Scientist: The target is the PLA2c domain-containing protein from Hucho hucho.

Its sequence is: MASKEKIQLVDAGLKINSPYPPVLRTSRDVDLIISLDFSEGDPFETVISAKEYARQQKVPFPPVKESVREEKDHPRDCYVFEGRRPEEPTIMHMPLFNLQNCQGEEEIKKEREKYTTFQQHYGAPEIEHLLKKAKDNLKNNKCRILEQILLAVRRRKNRKFVAQ

The starting minibinder is: MFRYIFDEAVEFLFDILEDFGFDPSIDDDDDDNPVIVVIFNNGDDDDDDGDRVEIHVRPRELRRRR

In silico complex, binder last:
Amino acid sequence: MASKEKIQLVDAGLKINSPYPPVLRTSRDVDLIISLDFSEGDPFETVISAKEYARQQKVPFPPVKESVREEKDHPRDCYVFEGRRPEEPTIMHMPLFNLQNCQGEEEIKKEREKYTTFQQHYGAPEIEHLLKKAKDNLKNNKCRILEQILLAVRRRKNRKFVAQ
Amino acid sequence: MFRYIFDEAVEFLFDILEDFGFDPSIDDDDDDNPVIVVIFNNGDDDDDDGDRVEIHVRPRELRRRR
Repeated sequence: MASKEKIQLVDAGLKINSPYPPVLRTSRDVDLIISLDFSEGDPFETVISAKEYARQQKVPFPPVKESVREEKDHPRDCYVFEGRRPEEPTIMHMPLFNLQNCQGEEEIKKEREKYTTFQQHYGAPEIEHLLKKAKDNLKNNKCRILEQILLAVRRRKNRKFVAQ
Repeated sequence: MFRYIFDEAVEFLFDILEDFGFDPSIDDDDDDNPVIVVIFNNGDDDDDDGDRVEIHVRPRELRRRR
């Protein structure tokens, strides 16, 4: 039936609390995912949960080693989980508070505790502080972003070649 | 607040892409252009369709005249 080729029903199995499921569906071909992670806890929990979701739903997902969670309290500012095949998107994962923009694990912990989603009121200095960290993470990784976009162009072309 | 920071970070990313000679677009139907999705994760247990921005990227034409 021709009408069924264009309709993706909701995932029938596992639900996860993240923005990943609609991005990972096969009807939407994504080449690069840039993940801005503002988690107050383990900044890798969502990407690891997405990996398990993708495994269960049998959708493409790049390799992500579970051992990355060993860095949960002192993450770097950018992780690249590259797709191995053209149908696998690449993920650039960027924890907000990291060793590049904080002085060690203790400052990271303090920043996470100060800027929880529970607190509803922040003044201009707090907003400017967070914005600077987020922009610095992007600015400090401009070359990696460019590189990954160029690879995404190649991935898009390869995807079309393989489908022939 | 975090949504505001996310929106501003995405605006900053657009500026980066333009400086590199790309023309980012939220609405593009050209299958040849790579699809980039920016997602925001704050550890919230709720699903939120506003937690992502889909970007289509094409090289900006170098134009002297047309």

Colleague: All the structures and outcomes here are computed predictions, unchecked by experiment.

Scientist: Is the A9→V + L13→R + D32→E variant a stronger binder than our first reference, the starting design?

Colleague: No, it's predicted to be far weaker. Binder L13 rests against target I145, whereas arginine finds no stable partner. V9 only grazes the target, and E32 keeps the salt bridge to target K160. A charge at a hydrophobic contact is the likeliest cause, though it isn't isolated.

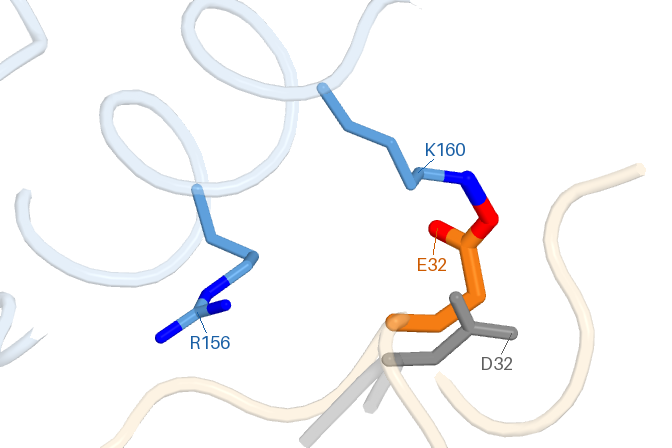
D32→E beside target R156 and K160, with the old side chain gray, the new one orange and target residues blue. Here and below, any dashes link polar atoms that lie close in one sampled model; a bond that most other predictions lack is treated as absent in the text.

Scientist: Tell me whether M1→N + A9→L + F40→L gains or loses affinity.

Colleague: It gains predicted affinity and becomes the reference. On the binder's helix, A9 hardly reaches the target, while leucine nestles among target L36, F38, L131, A134 and K135. Filling that space plausibly outweighs losing methionine's contacts with target Y122, I127 and L130. Position 40 still meets target F38.

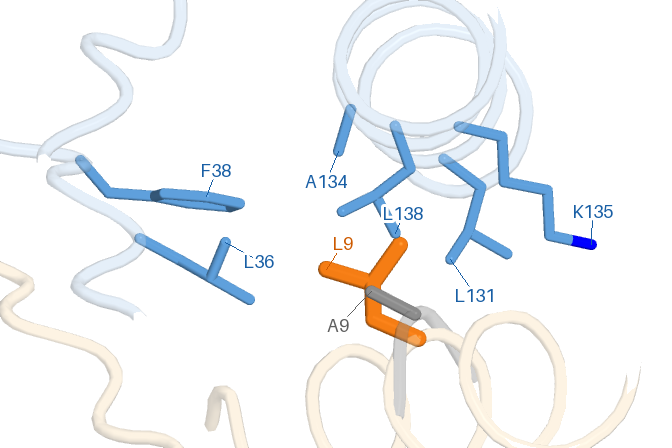
A9→L among target L36, F38, L131, A134, K135 and L138.

Scientist: Does D47→E retain, exceed or fall short of the reference's binding?

Colleague: It retains it in the prediction. Neither acid makes lasting target contact from this loop. A tie leaves the reference unchanged.

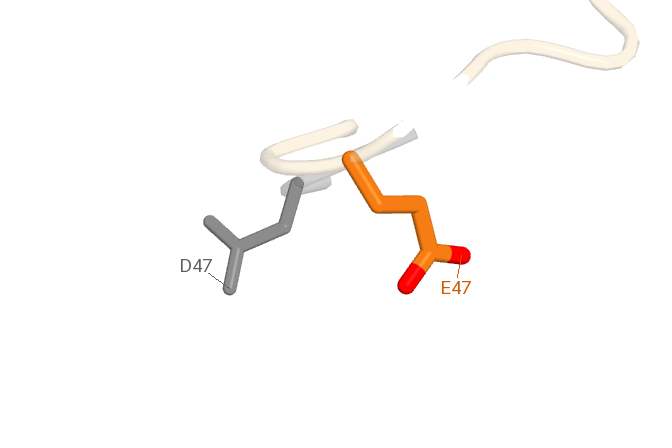
D47→E, with no target residue near enough to draw.

Scientist: Is complex formation favoured or disfavoured by I39→R + N41→A + D49→E?

Colleague: It's predicted to be disfavoured. Binder I39 and N41 pair their backbones with target I34, L36 and F38, and the isoleucine lies against target P19, Y20, I33 and S35. In the variant, neither position holds on and the binder sits differently. Their side chains probably help seat the strand; position 49 has no stable contact either way.

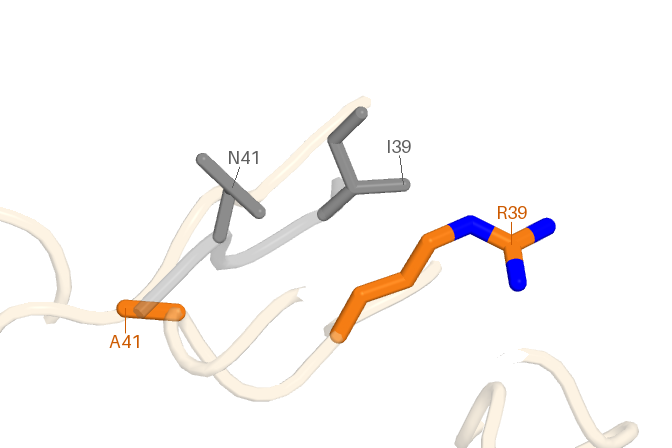
I39→R + N41→A, with the old binder overlaid on the new pose and no target residue near enough to draw.

Scientist: Is the F22→L variant a stronger binder?

Colleague: No, it's expected to bind about as well. Leucine keeps target L146 but lets go of I149, so a smaller hydrophobic group seems sufficient.

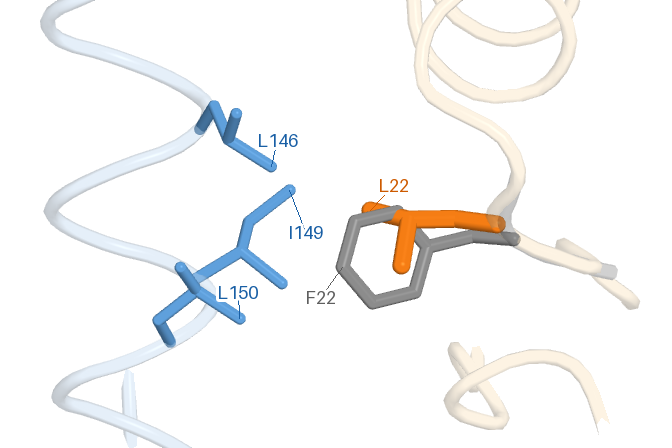
F22→L near target L146, I149 and L150.

Scientist: Does L13→K + D32→N + N41→H gain or lose affinity?

Colleague: It loses a great deal of predicted affinity. Lysine abandons target I145, and neutral N32 cannot form the salt bridge to target K160. H41 preserves the backbone pairing and touches target N17, P19 and T46, but loses hydrogen bonds to S39 and T46. Charge at binder position 13 is again a suspect.

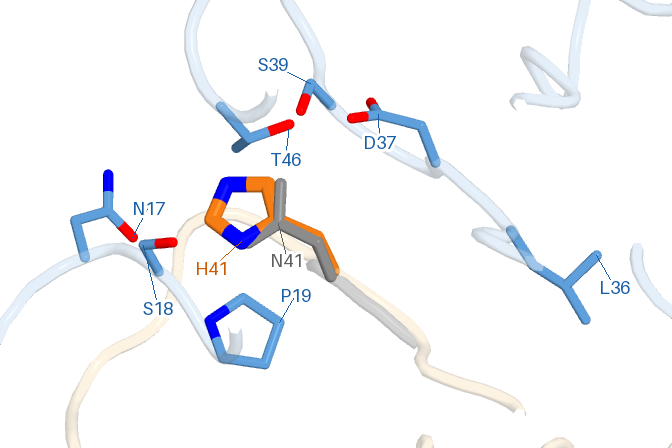
N41→H with target N17, P19, L36, S39 and T46.

Scientist: Determine whether F2→S + D44→E + D49→T retains, exceeds or falls short of the reference's binding.

Colleague: Predicted binding is retained. Position 2 trades target F38 and Y122 for F118, which binder I5 and N42 also reach, and E44 hydrogen-bonds to target Q119. These gains may offset the lost ring. Position 49 stays unengaged.

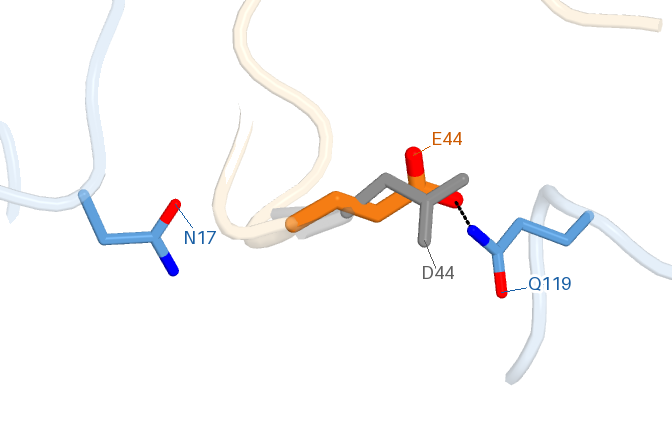
D44→E near target N17 and Q119.

Scientist: Does L13→G + D32→Q + D44→M favour or disfavour the complex?

Colleague: The prediction disfavours it. Glycine has no side chain to offer target I145, and glutamine loses the bridge to target K160. The new contact between M44 and target T117 apparently cannot compensate.

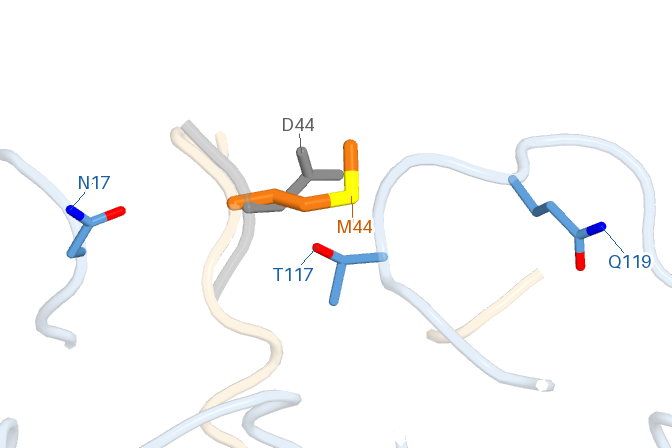
D44→M near target N17, T117 and Q119.

Scientist: Is F20→V + D32→Y + P34→D a stronger binder?

Colleague: No, it's modelled as weaker. V20 still meets target K142 and L146, but Y32 loses the bridge to target K160. Replacing proline gives up target A152 and puts an acid beside target D31. That repulsion may contribute, despite a new salt bridge to target R156.

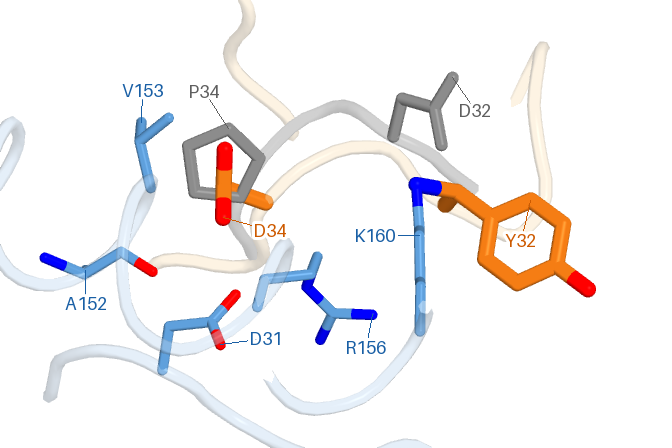
P34→D + D32→Y with target D31, A152, V153, R156 and K160.

Scientist: Tell me whether P34→F + I39→V + L40→F gains or loses affinity.

Colleague: Neither; computed affinity is about the same. Valine, β-branched like isoleucine, preserves position 39's contacts. F40 meets target F38, and F34 keeps only target V153. Binder L13 and L17 lose their packing without evident cost, so those particular contacts seem dispensable here.

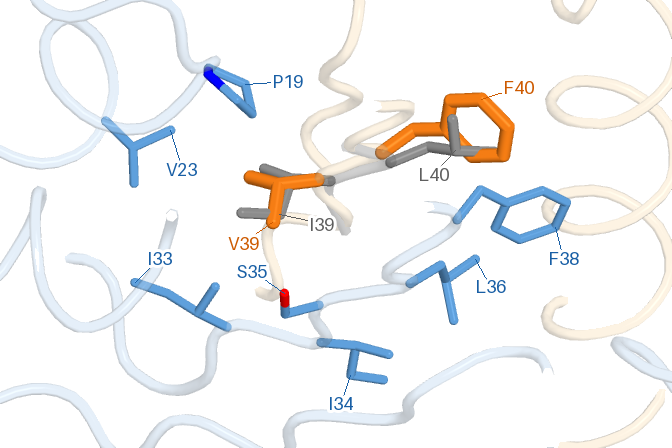
I39→V + L40→F with target P19, I33, I34, S35, L36 and F38.

Scientist: Does I5→F + V35→M + I36→Q match, exceed or fall short of the reference?

Colleague: Its predicted binding falls short. Binder I36 normally lies against target L32, I34 and I149. Now the binder shifts: Q36 takes over position 35's backbone bonds, and M35 faces target I149, A152 and V153. The strand may slip to avoid burying polar glutamine. F5 also exchanges target F38 for A134.

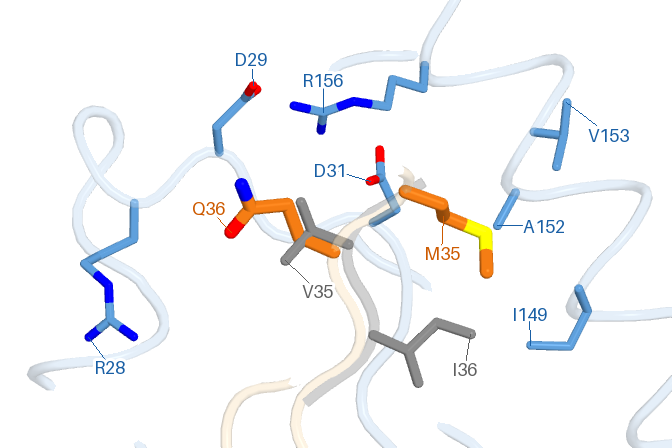
V35→M + I36→Q with target D31, I149, A152 and V153.

Scientist: Is complex formation favoured or disfavoured by L9→I + L40→I + D51→E?

Colleague: Neither, according to the prediction. I9 keeps only target L36 and A134, while I40 adds target L36 to its F38 contact, perhaps compensating. Position 51 still just brushes target P19.

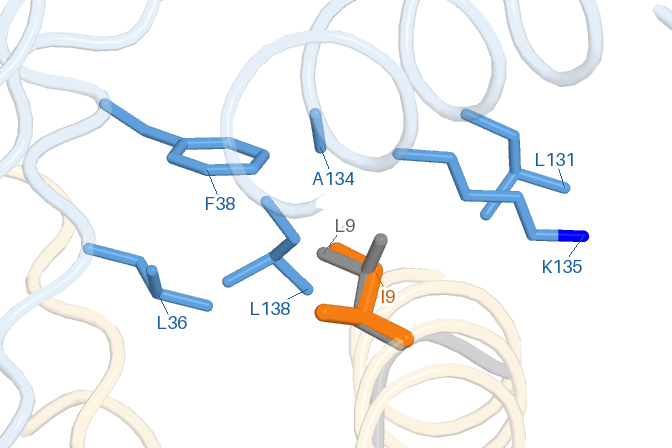
L9→I among target L36, F38, L131, A134, K135 and L138.

Scientist: Is the F2→W + V37→A + N42→T variant a stronger binder?

Colleague: No, it's predicted to bind similarly. Tryptophan adds target L130, while T42 loses a backbone hydrogen bond to target Q119. A37 maintains the strand pairing and still reaches target V23 and V30, suggesting little bulk is needed there.

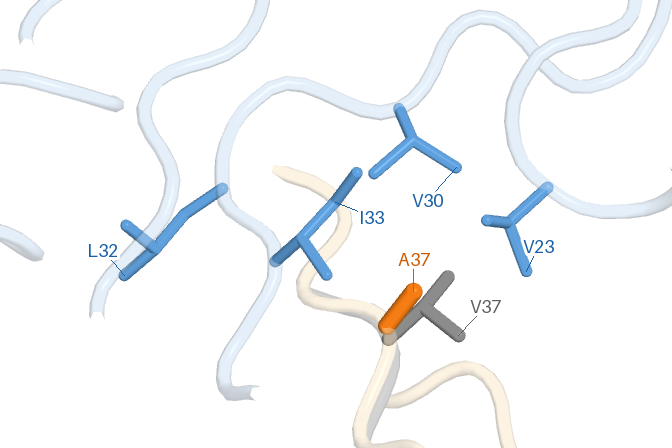
V37→A with target V23, V30, L32 and I33.

Scientist: Does E8→M gain or lose affinity?

Colleague: Neither; predicted affinity holds steady. Both side chains lean on target L131, so the charge appears unnecessary.

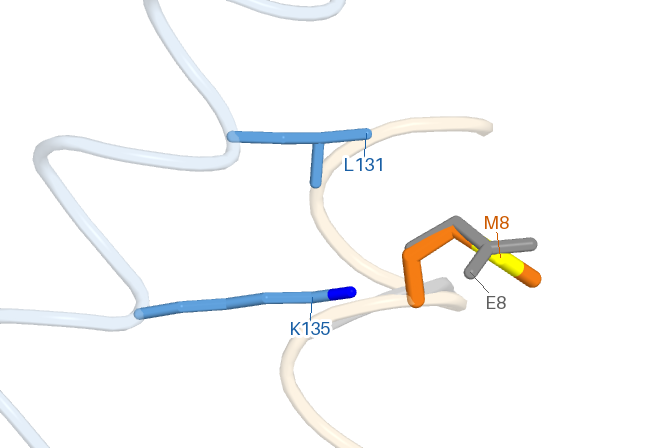
E8→M beside target L131 and K135.

Scientist: Determine whether V35→I + N42→R + R52→Y retains, exceeds or falls short of the reference's binding.

Colleague: It exceeds it in the prediction and becomes the reference. I35 keeps its backbone bonds and target V30 while adding target R156. Binder R52 meets only target P22, whereas tyrosine covers P19, P22 and V23, a nonpolar patch suited to a ring. Either gain could matter. R42 loses the backbone bond to target Q119.

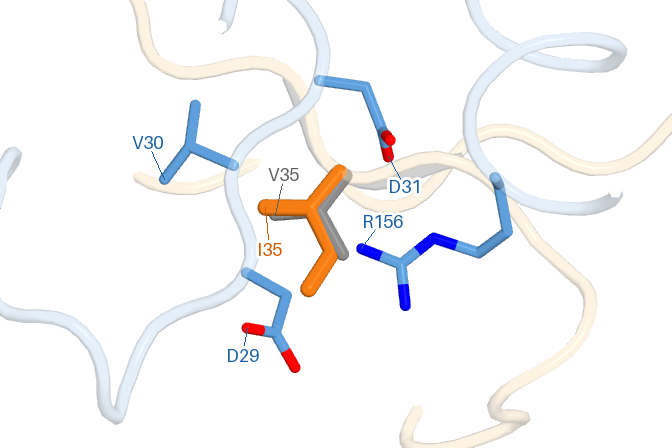
V35→I with target D29, V30, D31 and R156.

Scientist: Does V37→T + D45→S + D51→P favour or disfavour the complex?

Colleague: Neither; modelled formation is essentially unaffected. Threonine loses target V30 but keeps V23 and the strand pairing. S45 gains a backbone hydrogen bond to target N17, and P51 remains marginal.

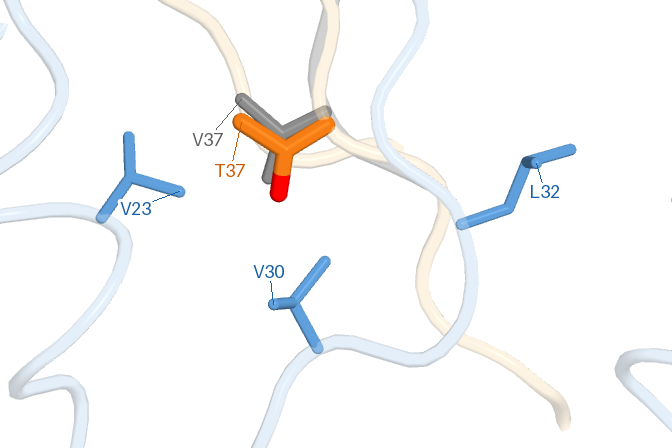
V37→T with target V23, V30 and L32.

Scientist: Is the binder's D31→P variant stronger?

Colleague: Yes, it's predicted to be stronger, and becomes the reference. Aspartate's backbone hydrogen bond to target K160 disappears and proline only skims target R156, so contacts don't explain the gain. Proline might usefully stiffen this acidic loop.

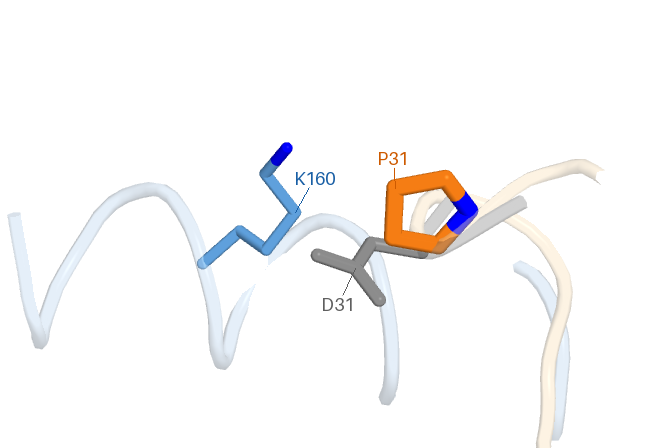
Binder D31→P near target K160.

Scientist: Tell me whether I5→V + L9→F + V38→I gains or loses affinity.

Colleague: It loses predicted affinity. V5 no longer reaches target F38. F9 gains target L138 but gives up F38, L131 and K135, and binder I38 loses target L36. Everything remains hydrophobic, which suggests that shape matters in this cluster.

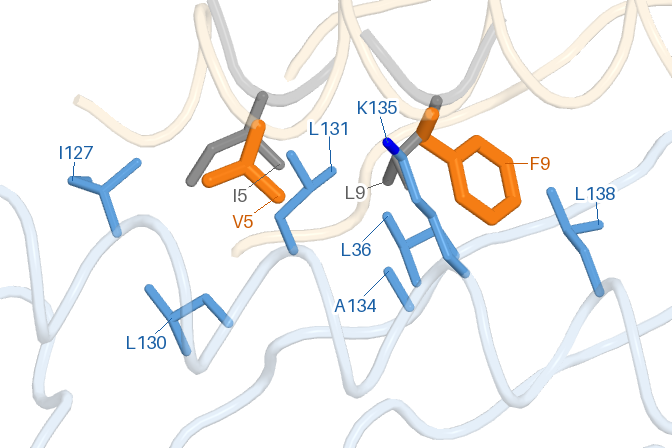
L9→F + I5→V with target L36, I127, L130, L131, A134, K135 and L138.

Scientist: Does F12→T + I35→V + V37→A retain, exceed or fall short of the reference's binding?

Colleague: It's expected to retain it. T12 still meets target K135, L138 and K139, and A37 keeps its contacts. V35 loses target R28 and R156, while binder E8 gains a salt bridge to target K135. Isoleucine at 35 may be optional, though compensation is possible.

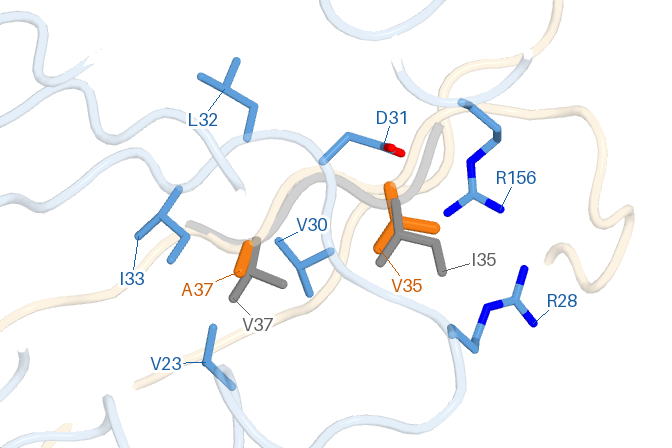
I35→V + V37→A with target V23, R28, V30, D31, L32 and R156.

Scientist: Which design is best overall?

Colleague: The one carrying M1→N + A9→L + D31→P + V35→I + F40→L + N42→R + R52→Y. It's predicted to be far better than the start, with a confidently modelled interface.

Its sequence is: NFRYIFDELVEFLFDILEDFGFDPSIDDDDPDNPIIVVILNRGDDDDDDGDYVEIHVRPRELRRRR

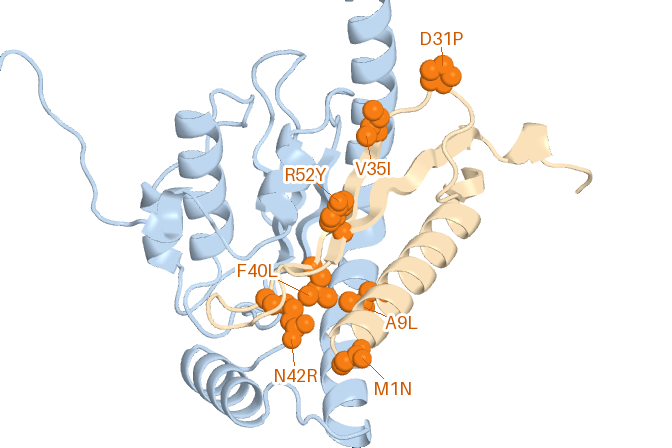
The final complex, with the target pale blue, the binder pale orange and side chains that differ from the start as orange spheres.

Scientist: What does this target want from a binder?

Colleague: The predictions favour a hydrophobic helix face beside a strand that pairs with the target's own. Binder I5, L9, F12, L13, I16, L17 and F20 follow the target surface from I127 to I149. Leucine suits position 9, and isoleucine appears tolerated.

Binder positions 35, 37, 39 and 41 supply the backbone pairing. The better designs have isoleucine or valine at 35 and 39, something small at 37, asparagine at 41, and hydrophobic residues between them. Around that strand, the predictions favour proline at 31, the only improvement traced to a single mutation, and probably an acid at 32 facing target K160 and tyrosine at 52 over target P19, P22 and V23.

They argue against a positive charge or glycine at binder position 13, an acid at 34, glutamine at 36, arginine at 39 with alanine at 41, and perhaps phenylalanine at 9. Each of these warnings is inferred from mutations made in combination.